Bacterial methylmalonyl-CoA epimerase poses a problem of mixed chemistry. At this site, loops and helices place acidic and basic side chains beside a few nonpolar ones, so a binder has to cover the greasy spots while pairing with the charges or leaving them in water.

Target sequence: MLPEGTAGCVDHIGIAVRDLDEGIALWSDLLGLELERTEEVPQENVRVAFLKLDTAGGVGHIELLAPMSDAGNIARYIARNGPGLHHVAVAARDMGKVMERCRAAGIRLLDETPRTGAGGKQIVFMHPKSGGGVLVEICADED

Starting binder, a 78-residue minibinder: PTDFERFLEKRAAFLRAVEAGSDRAEGLYLDVMRAHNDVKYLFLDNPGSDDLYADYLQARRLSDRSFPAVQAYQRARR

Co-folded model of the target and the binder:
């Protein structure tokens, strides 16, 4: 049985890139993933390209994340770690239940309440040490 | 001063610039973002610290409240 509130699937994989067009050239032009759209998230100072995946249980995405300036979190990530895999997002049907379970397990969440992320989804991140060095995002559709 | 104290100072300067209608407000918001990242990464590098976690969470809340002021400033200039 799935833990309460989980969907048991990956929603997307986020990849930090220095240049969005170069990332699109690789993932879309060369590797053939369909570029669905691009979006700016000014609050996070990031541009996002959504590349469609055809996965069991629905369509997932590769999300390419390019900094809009040196001030944003993606820029800081790249400065510390270089470009590359940034996070894995797992879907939740009930964000509150998943957040409660994380806290009960001693996991420190990087958000007290869900926030609006790319694509209008509600998101919460875990501390990367809790994910074995992987930044784990929990995401849910807004109504 | 601590990273959190510097974040508070940058945020205060930004909010004063917004209230004054200063053309520096947008650039000062970027400084707030940089200072927020400093607070965040200090916590990320010290995951067992209750104090740094509390500082990060408060910086996160305050940063969220600062962004609408940036948007309002930009709309007023258009």
């Amino acid at each position: 049985m799935l833990p309460e509130g989980t969907a048991g699937c990956v929603d997307h994989i986020g990849i930090a890139v220095r240049d969005l067009d170069e990332g699109i050239a690789l993932w879309s032009d060369l590797l053939g993933l369909e570029l669905e759209r691009t979006e700016e998230v000014p609050q996070e100072n990031v541009r996002v390209a959504f590349l469609k995946l055809d996965t069991a249980g629905g369509v997932g995405h590769i999300e390419l994340l390019a900094p809009m300036s040196d001030a944003g979190n993606i820029a800081r990530y790249i400065a510390r770690n270089g470009p590359g895999l940034h996070h894995v997002a797992v879907a939740a049907r009930d964000m509150g239940k998943v957040m409660e379970r994380c806290r009960a397990a001693g996991i420190r969440l990087l958000d007290e309440t869900p926030r609006t992320g790319a694509g209008g989804k509600q998101i919460v991140f875990m501390h990367p040490k809790s994910g074995g060095g992987v930044l784990v995002e929990i995401c849910a559709d807004e109504d | 001063p601590t990273d959190f104290e510097r974040f508070l100072e940058k945020r205060a300067a930004f909010l004063r610039a917004v209230e004054a209608g200063s053309d520096r407000a947008e650039g000062l918001y970027l400084d707030v973002m940089r200072a927020h990242n400093d607070v965040k990464y200090l916590f990320l590098d010290n995951p067992g610290s209750d104090d740094l976690y509390a500082d990060y969470l408060q910086a996160r809340r305050l940063s969220d409240r600062s962004f609408p002021a940036v948007q309002a400033y930009q709309r007023a200039r258009r």

All structures and changes in binding here are computed predictions, with no measurement to confirm them. Each round mutates the binder and compares it with the current lead, the best design so far.

## Round 1

What follows from L44V/R60I/R61M/D64N?

Predicted binding is greatly reduced, with no reliable pose. Binder L44, in helix 2, lay against target L110 and H127. In helix 3, R60, R61 and D64 formed salt bridges with target D111, E112 and R115, respectively. Removing these charges may be costly, though the smaller valine could share the blame.

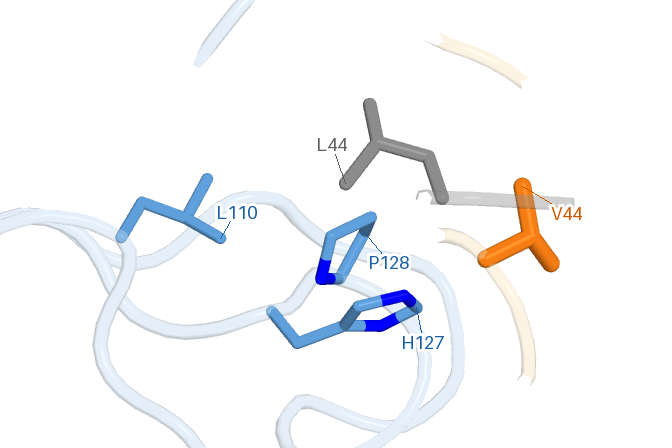
L44V overlaid on the lead's pose near target L110, H127 and P128, with the old side chain gray, the new one orange and target residues blue. The close-ups each come from a single predicted structure, whose polar contacts are dashed; the description keeps to bonds found in a majority of the models.

## Round 2

How does Y56L fare?

It scores far below the current lead, and the model cannot place it confidently. Binder Y56, in helix 3, rested on target L110 and hydrogen-bonded to its backbone. Leucine lacks the ring and hydroxyl, which may matter in these surroundings.

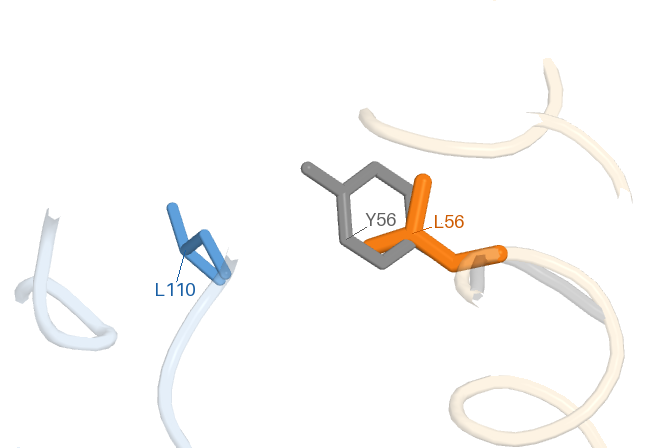
Y56L overlaid on the lead's pose, with target L110.

## Round 3

What does R60F/R61V/F67G do in helix 3?

The result is a large predicted loss, without a dependable pose. The nonpolar replacements cannot pair with target D111 and E112 as the arginines did. Glycine also removes the ring that touched target Q43 and tends to loosen helices, so the cause is unresolved.

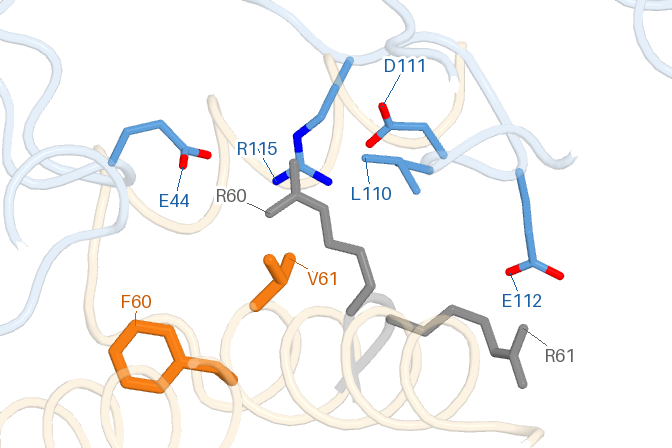
R60F/R61V overlaid on the lead's pose, with target D111, E112 and R115.

## Round 4

What is the effect of F43Y?

By the model, the variant is far less likely to bind, and its placement is uncertain. Binder F43, in helix 2, sat against target R108, L110 and H127. The added hydroxyl may be hard to accommodate in this particular design.

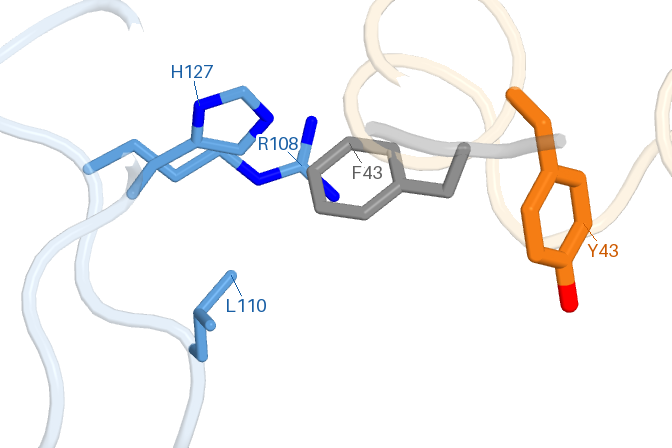
F43Y with target R108, L110 and H127.

## Round 5

How does G48S affect the binder's loop?

Predicted binding is essentially unchanged. Glycine and serine both only graze target R108, so the small polar side chain appears to add little.

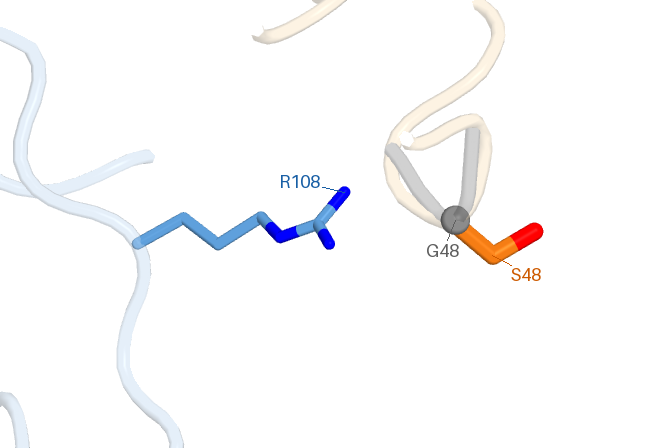
G48S with target R108.

## Round 6

Where does R34L/Y56F/L57I/F67M land?

It scores far below the current lead and has no trustworthy pose. Leucine cannot keep the salt bridge from binder R34 to target D70, nor phenylalanine the hydrogen bond from Y56 to target L110. Side chains touching target E112 and Q43 also change shape, leaving no single culprit.

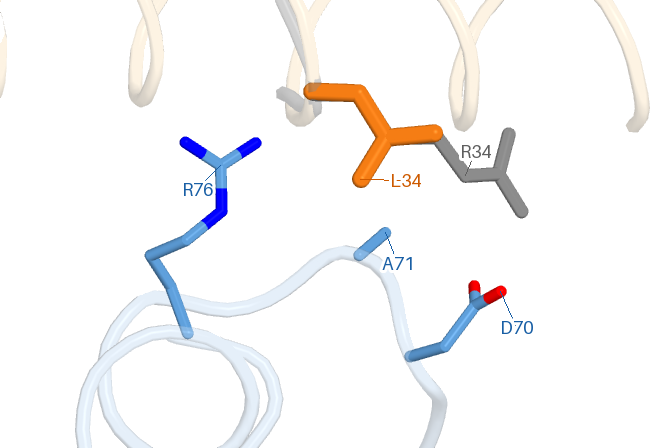
R34L overlaid on the lead's pose, with target D70, A71 and R76.

## Round 7

What comes of K40L/F43V/F67P?

Predicted binding is sharply reduced. Binder L40, like the lysine, hardly reaches target N73 and L110. V43 hydrogen-bonds to target H127 through its backbone but loses the ring's packing on R108, L110 and H127. Proline at binder position 67 gives up target Q43 and may distort helix 3; binder D64 also loses its hydrogen bond to Q43.

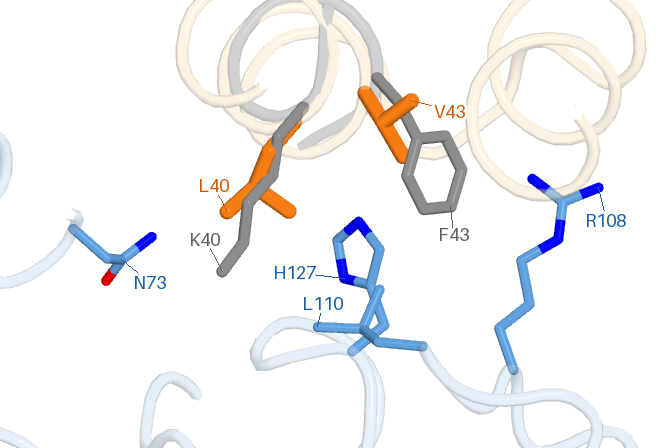
F43V/K40L with target N73, R108, L110 and H127.

## Round 8

What does G48A do?

It scores about level with the current lead. Alanine, like glycine, just brushes target R108, suggesting that this loop position has room for a small side chain but gains nothing from one.

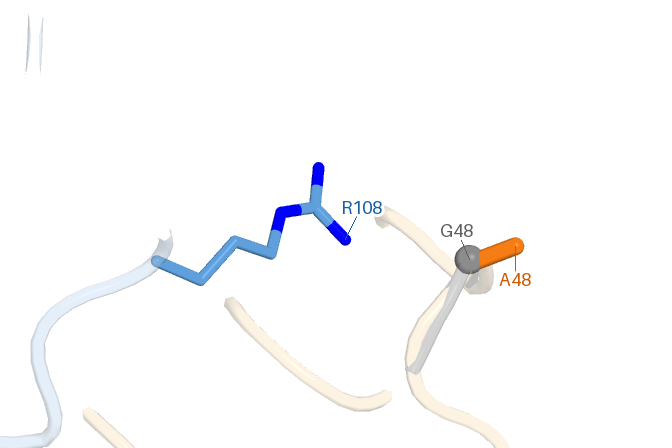
G48A with target R108.

## Round 9

How does N37D compare?

This is a predicted loss. Binder N37, in helix 2, hydrogen-bonded to the backbone of target A71 and G72. Aspartate keeps the G72 bond and the contact with target R76, but loses A71. The likely reason is that asparagine's amide can donate to a backbone carbonyl, whereas a carboxylate cannot.

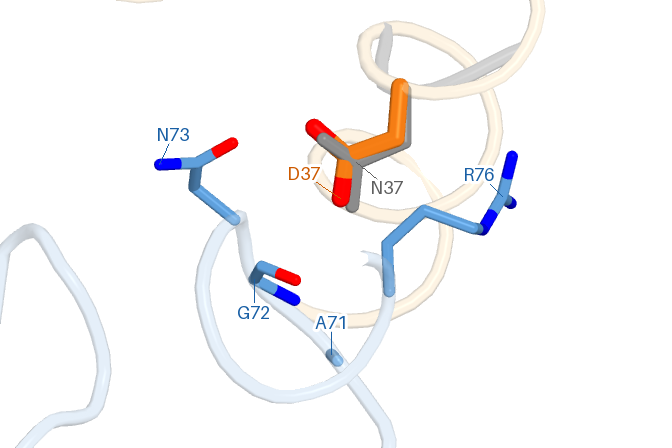
N37D with target A71, G72, N73 and R76.

## Round 10

What happens with R34Y/D45G/Y53F?

The model finds binding far less likely and settles on no firm pose. Binder R34 and D45 had salt bridges to target D70 and R80, while Y53 hydrogen-bonded to the backbone of target L109. Each replacement removes the group responsible, so any could contribute.

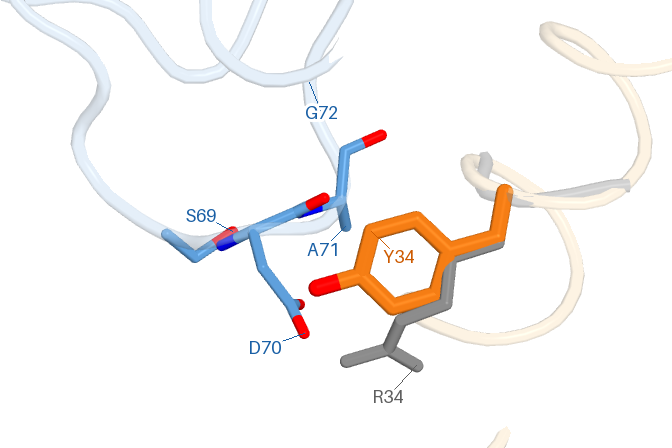
R34Y overlaid on the lead's pose, with target S69, D70, A71 and G72.

## Round 11

How does F43H perform?

Predicted binding falls steeply, and no convincing pose emerges. Histidine is smaller and more polar than phenylalanine, and may cover the patch formed by target R108, L110 and H127 less well.

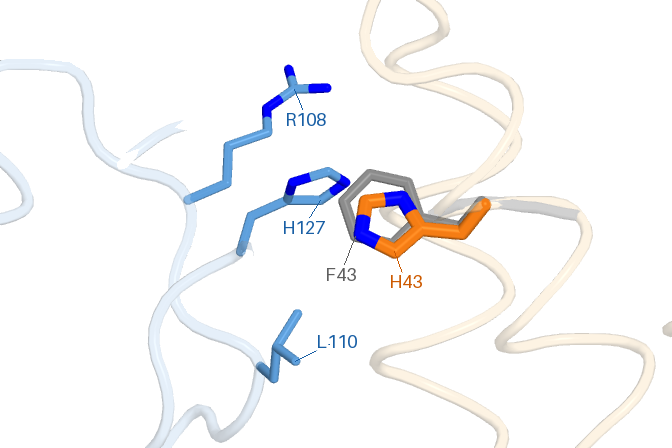
F43H overlaid on the lead's pose, with target R108, L110 and H127.

## Round 12

What does K40Y do in helix 2?

Predicted binding is improved, and this becomes the current lead. Lysine scarcely touched target N73 and L110, but tyrosine packs against both, plausibly filling a gap with its broad ring. Binder L44 picks up target P128 while losing its L110 contact and its backbone bond to H127. Binder R60 loses its salt bridge with target D111, so that pairing appears dispensable here.

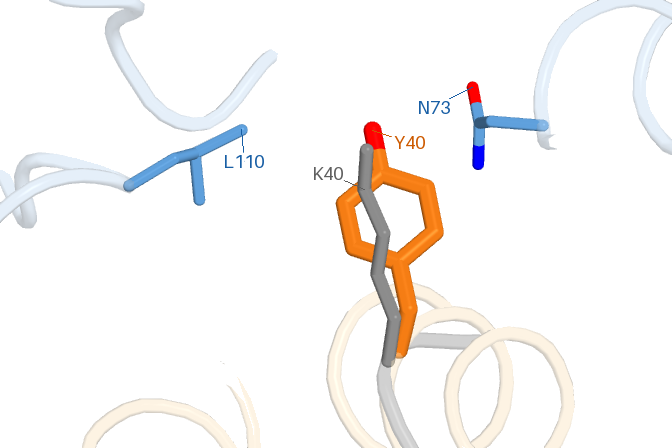
K40Y with target N73 and L110.

## Round 13

What follows from F43Y/G48D/S63M/P68V?

The combination scores above the current lead and replaces it. Binder D48 forms a salt bridge with target K129, which glycine could not. Y43 retains target L110 and H127 but leaves R108, and binder L44 regains its L110 contact and H127 bond. M63 and V68, in helix 3, make no lasting target contact.

The new charge pair is an attractive explanation, but it is not tested alone. F43Y, a large predicted loss in round 4, is tolerated alongside Y40 and these other mutations.

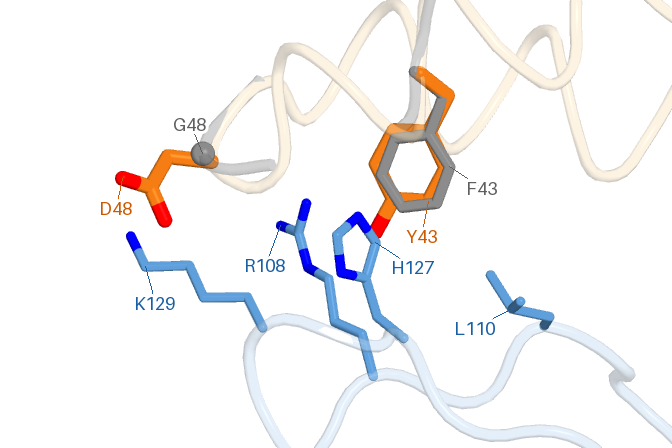
F43Y/G48D with target R108, L110, H127 and K129.

## Round 14

Where does N37A/Y40N/Y53E/F67L land?

It brings a large predicted loss. Binder A37 drops the hydrogen bonds to target A71, G72 and N73, while N40 trades ring packing on N73 for a hydrogen bond. E53 abandons target R108 and L109, and L67 keeps Q43 but loses P42. Binder D50 also loses its salt bridge with target R108. These losses probably outweigh the contacts gained.

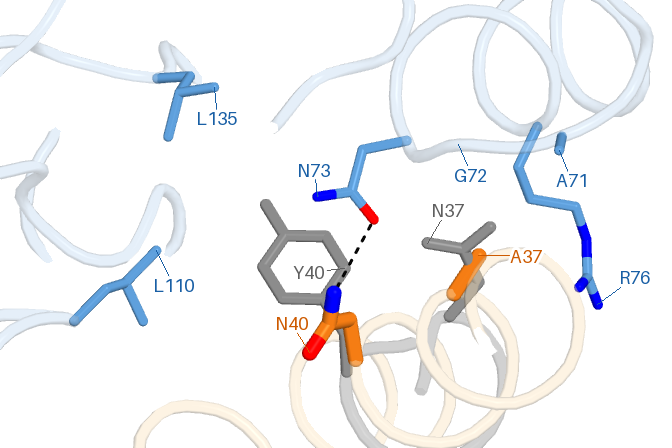
N37A/Y40N with target A71, G72, N73, R76 and L110.

## Round 15

How does S49D/Y56L/V70I fare?

By the model it is more likely to bind, and it becomes the current lead. Binder D49, in the loop, loses serine's backbone hydrogen bond to target R108. L56 still packs on target L110 without tyrosine's hydrogen bond, and I70 makes no steady contact. Meanwhile binder Y41 gains packing and a hydrogen bond with target N73, and L57 reaches target D111.

These contacts do not identify the source of the gain. Set against round 2, the result suggests that the need for Y56 depends on the rest of the binder.

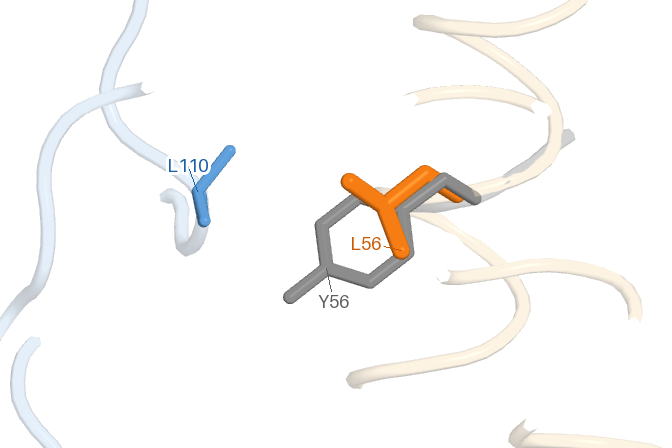
Y56L with target L110.

## Round 16

What does Y41E/L44R/F67Y do?

Predicted binding is greatly reduced, with no reliable pose. Binder Y41 spanned target N73, R76 and R80; glutamate suits the arginines' charge but lacks the ring's surface. R44 puts a charge where leucine met target L110 and H127, and Y67 adds a hydroxyl by target P42 and Q43. Their separate effects are unknown.

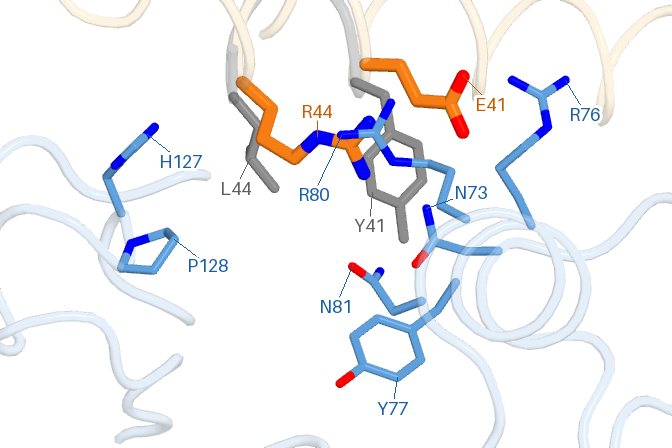
Y41E/L44R overlaid on the lead's pose, with target N73, R76, R80, H127 and P128.

## The overall best

The round 15 design carries K40Y/F43Y/G48D/S49D/Y56L/S63M/P68V/V70I. It scores far above the start, with a confidently modelled interface.

Final sequence: PTDFERFLEKRAAFLRAVEAGSDRAEGLYLDVMRAHNDVYYLYLDNPDDDDLYADLLQARRLMDRSFVAIQAYQRARR

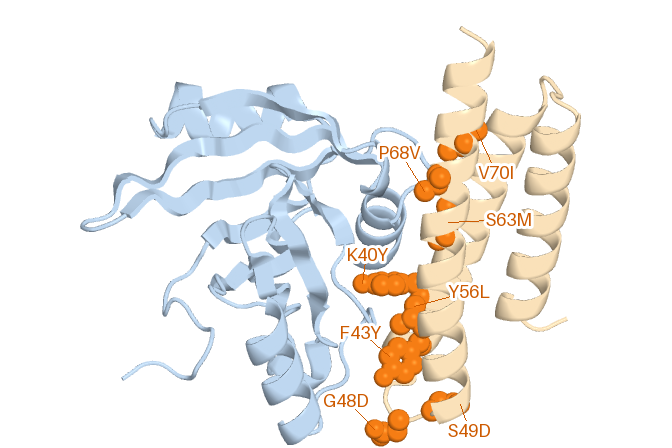
The final complex, with the target pale blue, the binder pale orange and side chains that differ from the start as orange spheres.

## What this target wants

The predictions favor broad side chains over target N73, L110 and H127: tyrosine at binder 40, supported by rings at 41 and 43 and leucine at 44. They also favor asparagine at binder 37, beside the backbone of target A71 and G72. Single mutations support the choices at 37 and 40 most directly.

Around this core, the best models match charges. Binder R34, R60 and R61 meet target D70, D111 and E112, while binder D38, D45, D48, D50 and D64 meet target R76, R80, K129, R108 and R115, respectively. Binder Y53 rests on target R108 and F67 on P42 and Q43. Evidence for these comes from combined mutations or modelled contacts alone.

The predictions argue against aspartate at binder 37, histidine at 43, and stripping several salt bridges or rings at once. Tyrosine at 43 and leucine at 56 each score poorly alone in the starting design yet belong to the best one, so they need judging together with the rest of the sequence.